Mutations in a nanobody directed at a Lactococcus Spx/MgsR family protein

The target was an Spx/MgsR family RNA polymerase-binding regulatory protein from Lactococcus, possibly a single domain of it: MIKVFVKPGSGSCRSAIKWFKKLDIPFQLIQLKDLSKEDLIHILSLTDQGVNQLITQNRGNSSAKGYQVRKHMDESASFDDLLELIRAHPETIKAPIITDEHKLLIGYNDEEIRTFIPRIKRDLQWQQFLH

The starting nanobody, numbered sequentially along the chain, was: EVQLVESGGGLVQTGGSLRLSCTASGSISRFLIMGWYRQVPGTQYELVAGIDFLDDIKYEDSVKGRFTISRDNAKNTLYLQMNSLKPEDTGMYYCAGLTEDDDDPSWGQGTQVTVSS

All structures and outcomes were computed rather than measured, with each change in binding reflecting how a structure prediction model rated that variant's interface.

The first round introduced S29N/I33L/E100Y. In CDR1, Ser29 had hydrogen-bonded to the target's Glu111 and, through backbone, to Arg114, while Ile33 lay against Gln125, Trp126 and Phe129. Glu100 in CDR3 had formed a hydrogen bond with the target's Trp19 and a salt bridge with Arg114. The variant ranked far lower than the start and could not be placed reliably. Losing the salt bridge may have contributed, but the three effects were inseparable.

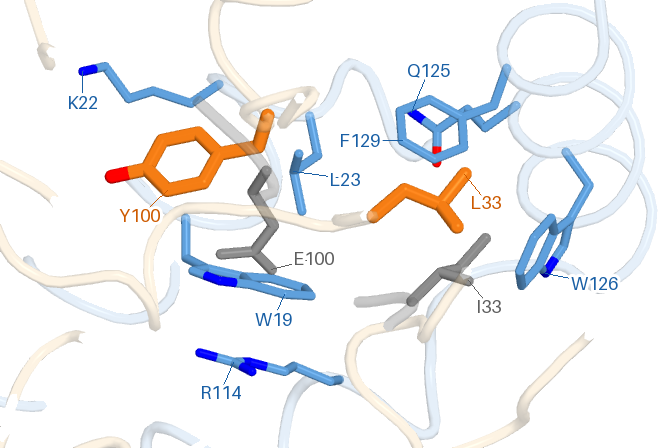
E100Y and I33L are shown near the target's Trp19, Arg114, Trp126 and Phe129, with old side chains gray, new ones orange and target residues blue. The close-ups each come from a single predicted structure, whose polar contacts are dashed; the text goes by what most predictions agree on, which may be fewer bonds.

Round two tried P105Y, replacing a CDR3 proline that rested on the target's Phe129. It scored below the starting design, and its binding position was uncertain. Proline is compact and restrains the backbone, so tyrosine may have both crowded the contact and loosened the loop.

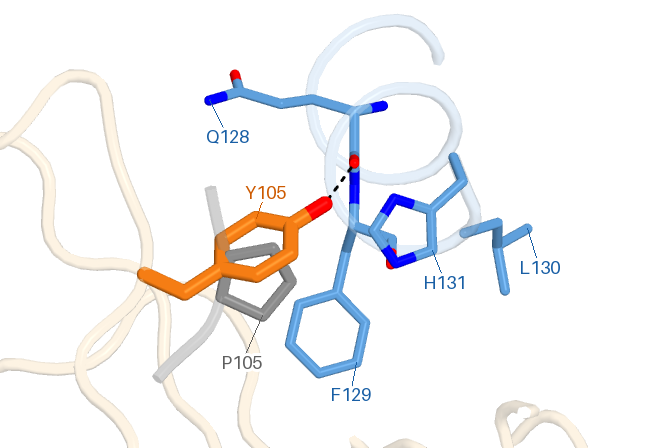
P105Y is shown beside the target's Gln128, Phe129 and Leu130.

Next came F53E in CDR2, where the phenylalanine had nestled against the target's Arg114, Ile117 and Arg122. The mutation was predicted to be severely damaging, leaving no dependable model of the complex. Although glutamate could in principle pair with either arginine, a ring can cover both isoleucine and the flat faces of arginines, and that coverage probably mattered more.

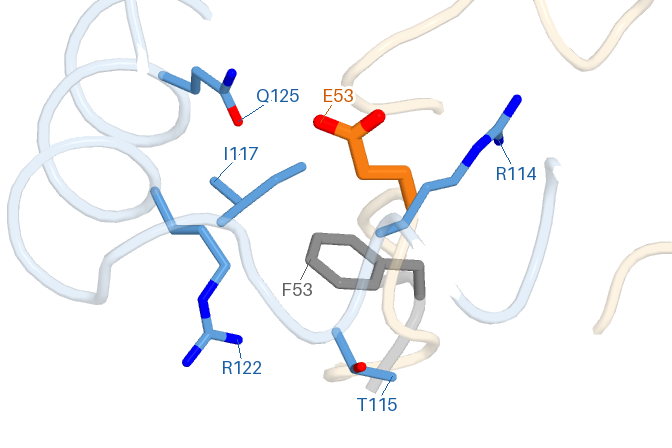
F53E is shown among the target's Arg114, Ile117 and Arg122.

Round four combined M34H/E100M. Met34 in CDR1 had only grazed the target's Phe129, whereas Glu100 had bonded to Trp19 and Arg114. This variant was expected to be a much weaker binder, and its orientation was unresolved. Methionine cannot form a salt bridge, though histidine at position 34 could also have disturbed the nanobody's own packing.

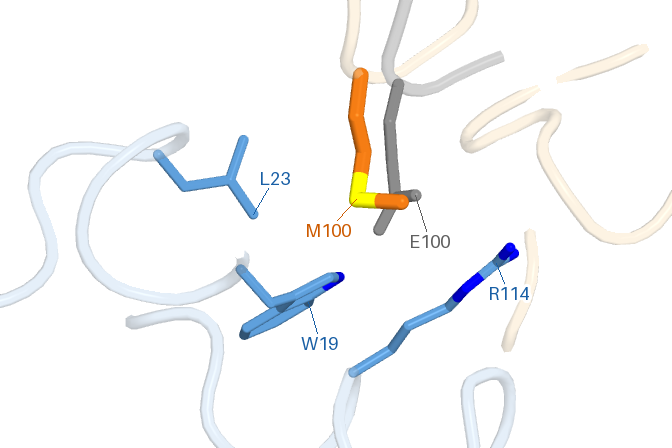
E100M is shown with the target's Trp19, Leu23 and Arg114.

In round five, I33L/F53R/L98K altered three hydrophobic side chains. Ile33 and Leu98 of CDR3 had both touched the target's Gln125 and Phe129, and Phe53 had lain against Arg114, Ile117 and Arg122. The variant scored far below the start, without a trustworthy arrangement of the chains. Added positive charge plausibly suited neither the arginines nor the aromatic surface, although no single mutation could be blamed.

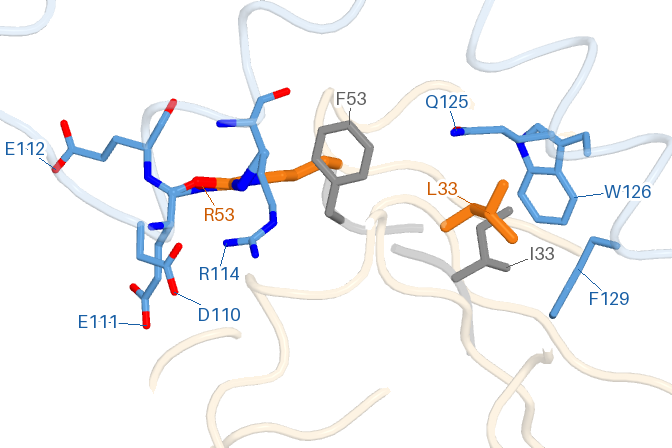
F53R and I33L are shown with target residues including Glu111, Arg114, Trp126 and Phe129.

Round six tested L32F/G50L/F53I. Leu32 in CDR1 had contacted the target's Arg114 and Gln125, Gly50 in CDR2 had just reached Trp126, and Phe53 had covered Ile117 and the flanking arginines. The combination ranked far lower, with no reliable placement. All the new residues were hydrophobic, which suggested that shape and available space mattered too.

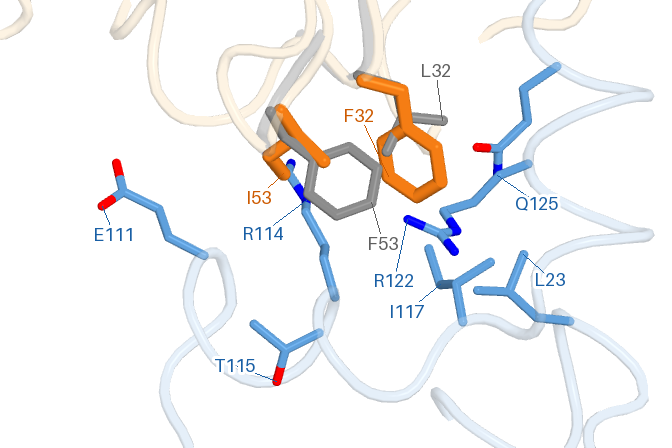
F53I and L32F, laid onto the earlier design's pose, are shown near the target's Arg114, Ile117, Arg122 and Gln125.

The seventh round brought R30L/I33L/G97S. Arg30 in CDR1 had made a backbone hydrogen bond with the target's Arg114, Ile33 had met Gln125, Trp126 and Phe129, and Gly97 in CDR3 had skimmed Phe129. A weaker binder was expected, and the new contacts could not be established. I33L had now appeared in several lower-ranking variants, but never alone.

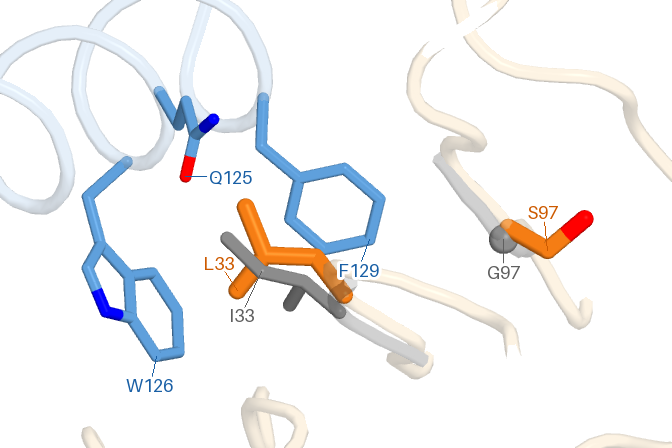
I33L and G97S are shown facing the target's Gln125, Trp126 and Phe129.

Round eight made the single mutation I33H at the isoleucine lying against the target's Gln125, Trp126 and Phe129. It was predicted to be highly damaging, and the model found no convincing way to seat the nanobody. A flat, polar imidazole probably could not fill the space beside these aromatic rings as the branched hydrocarbon had.

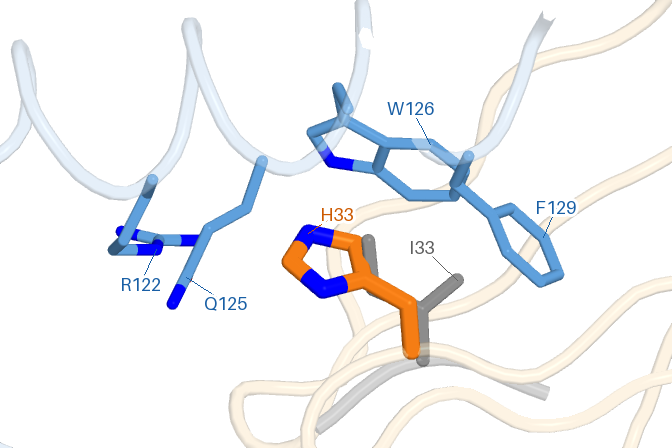
I33H is shown with the target's Gln125, Trp126 and Phe129.

Round nine tried R30N, at the arginine linked to the target's Arg114 by a backbone hydrogen bond. The mutation was predicted to be tolerated, ranking about level with the start, and was not kept. Asn30 made only glancing contact with Arg114, so neither that bond nor the long, charged side chain seemed essential.

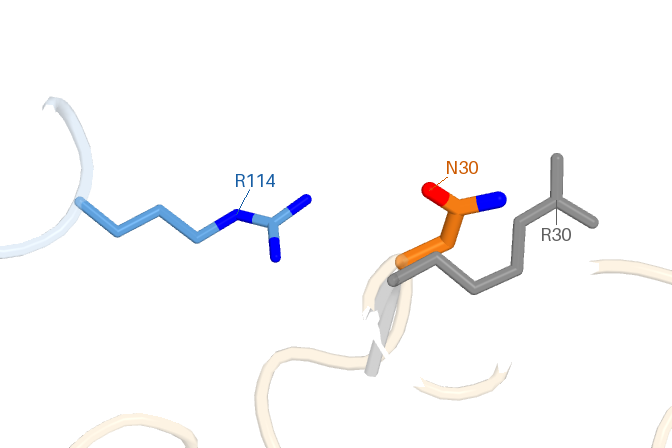
R30N is shown next to the target's Arg114.

In round ten, I33T/G97F changed the isoleucine touching the target's Gln125, Trp126 and Phe129, together with the glycine at the edge of Phe129. The pair scored far below the start and gave no credible complex. Threonine retains isoleucine's branching but is smaller and more polar, while phenylalanine needs far more room than glycine. Either could have spoiled the fit.

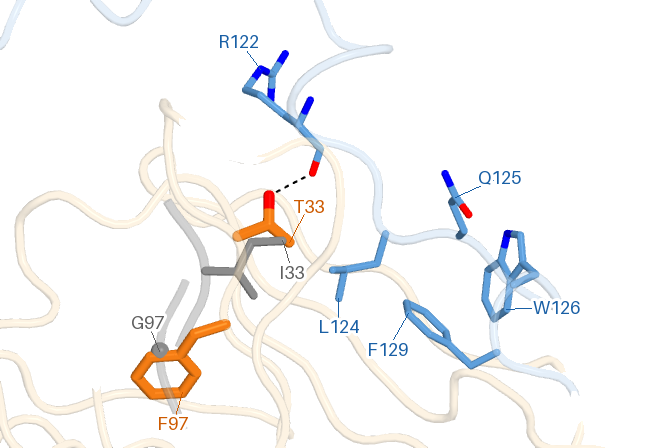
I33T and G97F are shown near the target's Gln125, Trp126 and Phe129.

Round eleven introduced E100K, reversing the charge of the residue bonded to the target's Trp19 and Arg114. The variant ranked lower, and its position on the target was unclear. Lysine can neither accept tryptophan's hydrogen bond nor pair with arginine. Together with the tyrosine and methionine variants, this suggested a preference for an acid here.

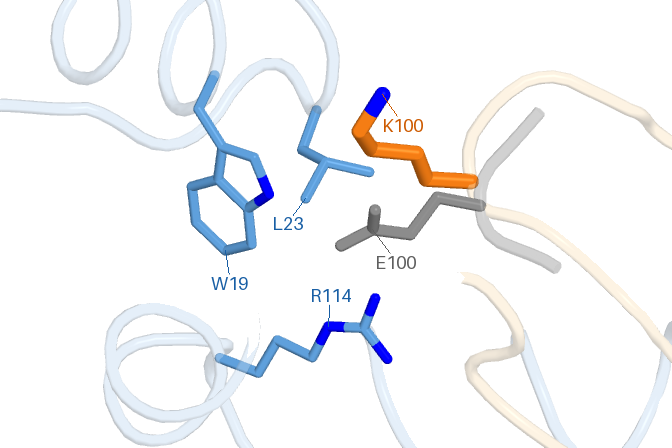
E100K is shown with the target's Trp19, Leu23 and Arg114.

Round twelve paired M34S/L98I. Met34 had been marginally in contact with the target's Phe129, and Leu98 had leaned on Gln125, Gln128 and Phe129. The variant scored above the start and became the best design so far. Ser34 remained peripheral, Ile98 kept only the Phe129 contact, and framework Leu47 now reached that ring too. The binder's Leu32 lost contact with Gln125, and its Arg30 came close to the like-charged Arg114. A better fit around Phe129 may have outweighed these costs, though neither mutation was tested alone.

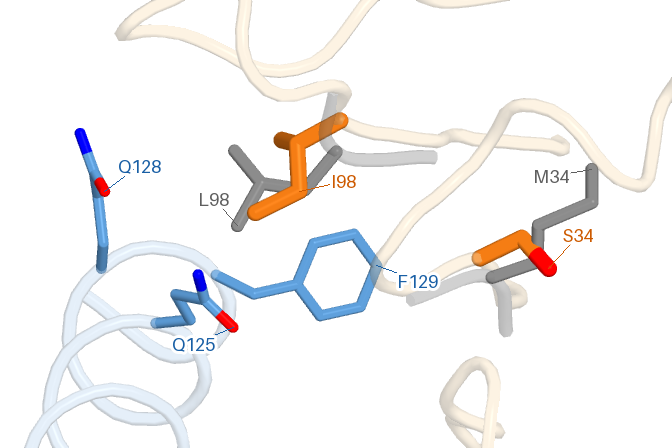
L98I and M34S are shown beside the target's Gln125, Gln128 and Phe129.

Round thirteen added D56E/K58R/D103P to that design. In CDR2, Asp56 had brushed the target's Trp126 and Lys58 had lain against it, while Asp103 in CDR3 had made a backbone hydrogen bond with Gln128. The combination was predicted to be advantageous, and all three mutations were carried forward. Glu56 formed a salt bridge with the target's Arg119, Arg58 stayed against Trp126, and Pro103 only skirted Gln128. The close approach of the binder's Arg30 to Arg114 also disappeared. Glutamate's extra reach was a plausible benefit, but its share could not be isolated.

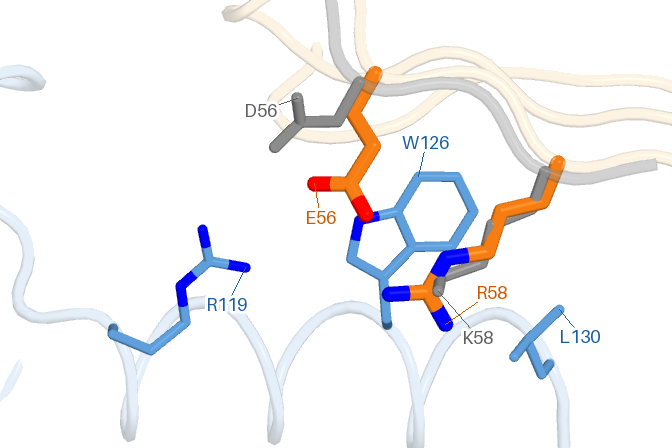
K58R and D56E are shown with the target's Arg119, Trp126 and Leu130.

Round fourteen tested G35E, at a CDR1 glycine on the fringe of the target's Phe129. It ranked far lower than the best design so far, with no secure placement. The glycine's slight contact may have concealed a need for empty space, which glutamate would fill with a charge beside a nonpolar ring.

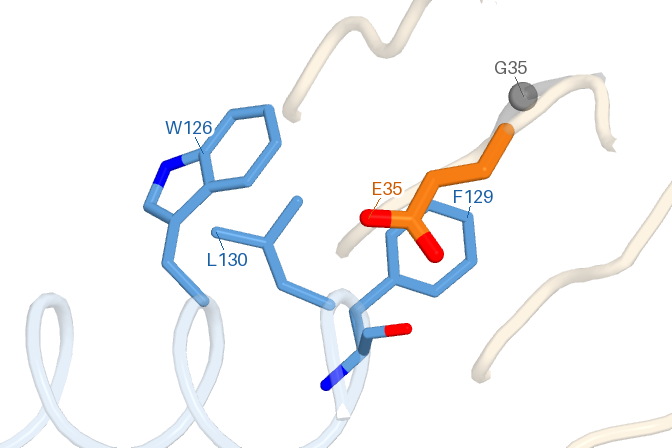
G35E, laid onto the earlier design's pose, is shown near the target's Trp126, Phe129 and Leu130.

Round fifteen made G50V/I51F in CDR2. Gly50 had lightly touched the target's Trp126 and Phe129, and Ile51 had only bordered Trp126. The result was expected to be a much weaker binder, and its contacts were indeterminate. As with G50L, a side chain at position 50 may have obstructed the target's rings, but both variants carried other mutations.

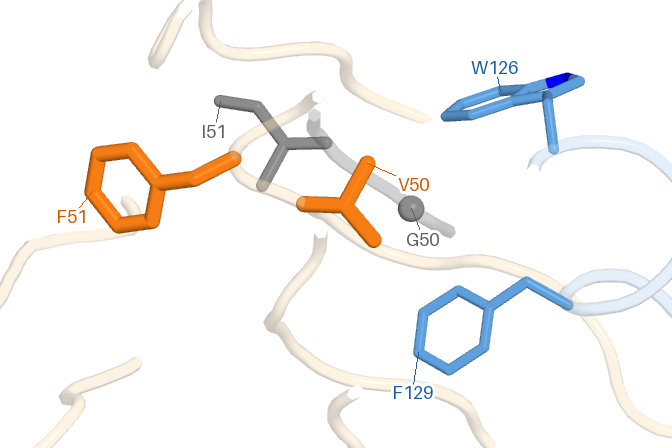
G50V and I51F are shown opposite the target's Trp126 and Phe129.

In round sixteen, F53W enlarged the ring lying against the target's Arg114, Ile117 and Arg122. The variant scored about the same as the best design so far and was not adopted. Trp53 kept the same partners. Since the variants with glutamate, arginine or isoleucine here had all fallen sharply, an aromatic face appeared to matter more than its exact size.

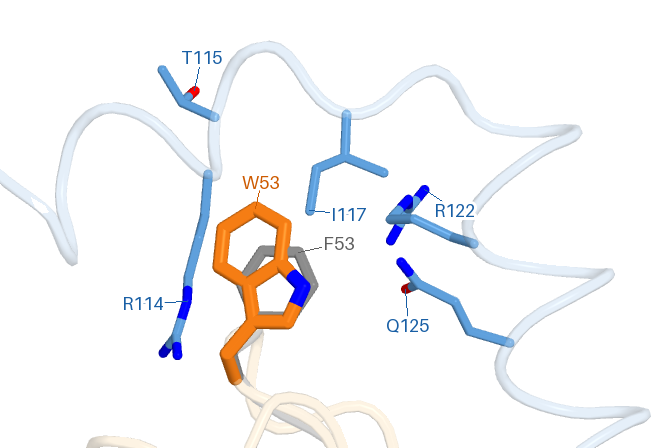
F53W is shown among the target's Arg114, Ile117 and Arg122.

Round seventeen introduced L54D in CDR2, where leucine had rested against the target's Arg122. A stronger binder was expected, and this became the best design so far. Asp54 formed a salt bridge with Arg122, while the binder's Asp52 lost its hydrogen bond to Trp126. The charge pair probably more than repaid that loss. Unlike F53E, this mutation supplied an acid while leaving the neighboring ring in place.

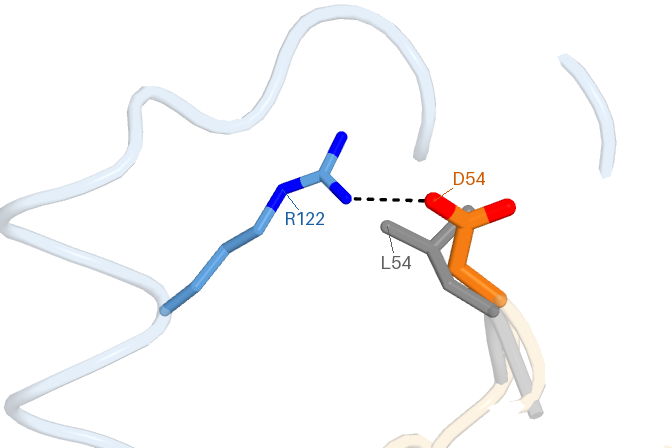
L54D is shown beside the target's Arg122.

Round eighteen tried S29Y, at the serine that hydrogen-bonded to the target's Glu111 and, through backbone, to Arg114. It ranked lower than the best design so far and was dropped. Tyr29 kept the backbone bond but lay against Glu111 without hydrogen-bonding to it. Serine's short reach may have suited that carboxylate better. The binder's Asp52 and Glu56 also gained salt bridges with Arg122, so the contacts did not fully explain the decline.

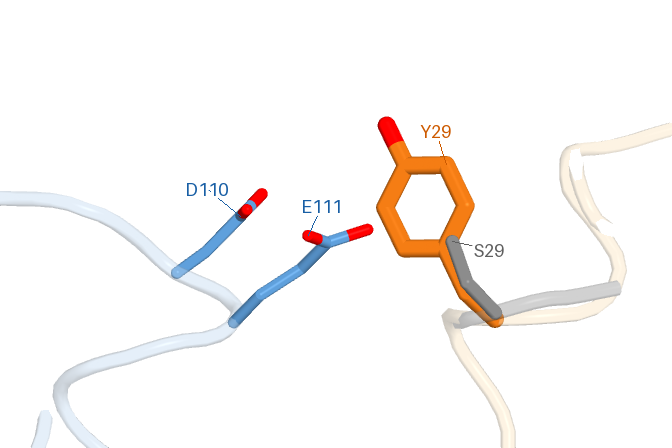
S29Y is shown with the target's Asp110 and Glu111.

The best design overall came from round seventeen and carried M34S/L54D/D56E/K58R/L98I/D103P. It ranked far higher than the start, with a moderately confident predicted interface. Its sequence was: EVQLVESGGGLVQTGGSLRLSCTASGSISRFLISGWYRQVPGTQYELVAGIDFDDEIRYEDSVKGRFTISRDNAKNTLYLQMNSLKPEDTGMYYCAGITEDDPDPSWGQGTQVTVSS

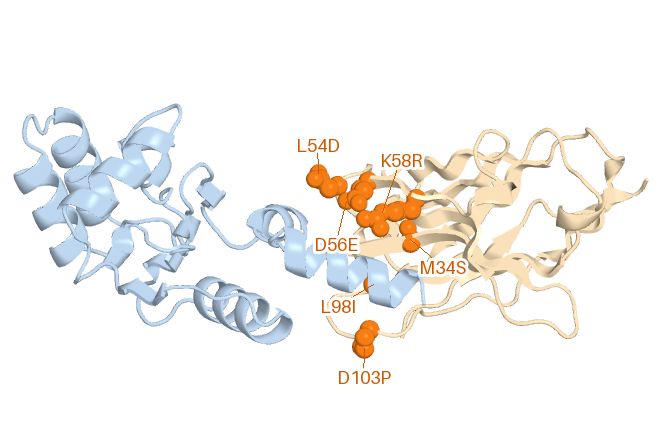
The whole final complex is shown with the target pale blue, the binder pale orange and side chains that differ from the start as orange spheres.

The predictions favored a close, largely nonpolar fit around the target's helical Trp126 and Phe129. The binder's Ile33 touched both rings, with Ile98 and framework Tyr37 and Leu47 surrounding Phe129, and Asp52, Glu56 and Arg58 lining Trp126. Glycine at binder positions 35, 50 and 97 and proline at 105 appeared best left alone, although only 35 and 105 were changed in isolation. Position 53 called for an aromatic ring, either phenylalanine or tryptophan, against the target's Arg114, Ile117 and Arg122.

Around these contacts, the predictions favored acids facing the target's basic residues. The binder's Asp54 paired with Arg122, Glu56 with Arg119, Glu100 with Arg114 and the unvaried Asp101 with Lys22. Serine was preferred at position 29 opposite the target's Glu111, whereas position 30 tolerated asparagine. The changes to avoid, by these predictions, were added bulk or polarity at the snug contacts with Trp126 and Phe129, loss of the acid at position 100, and exchange of the ring at position 53 for a charge, even a complementary one.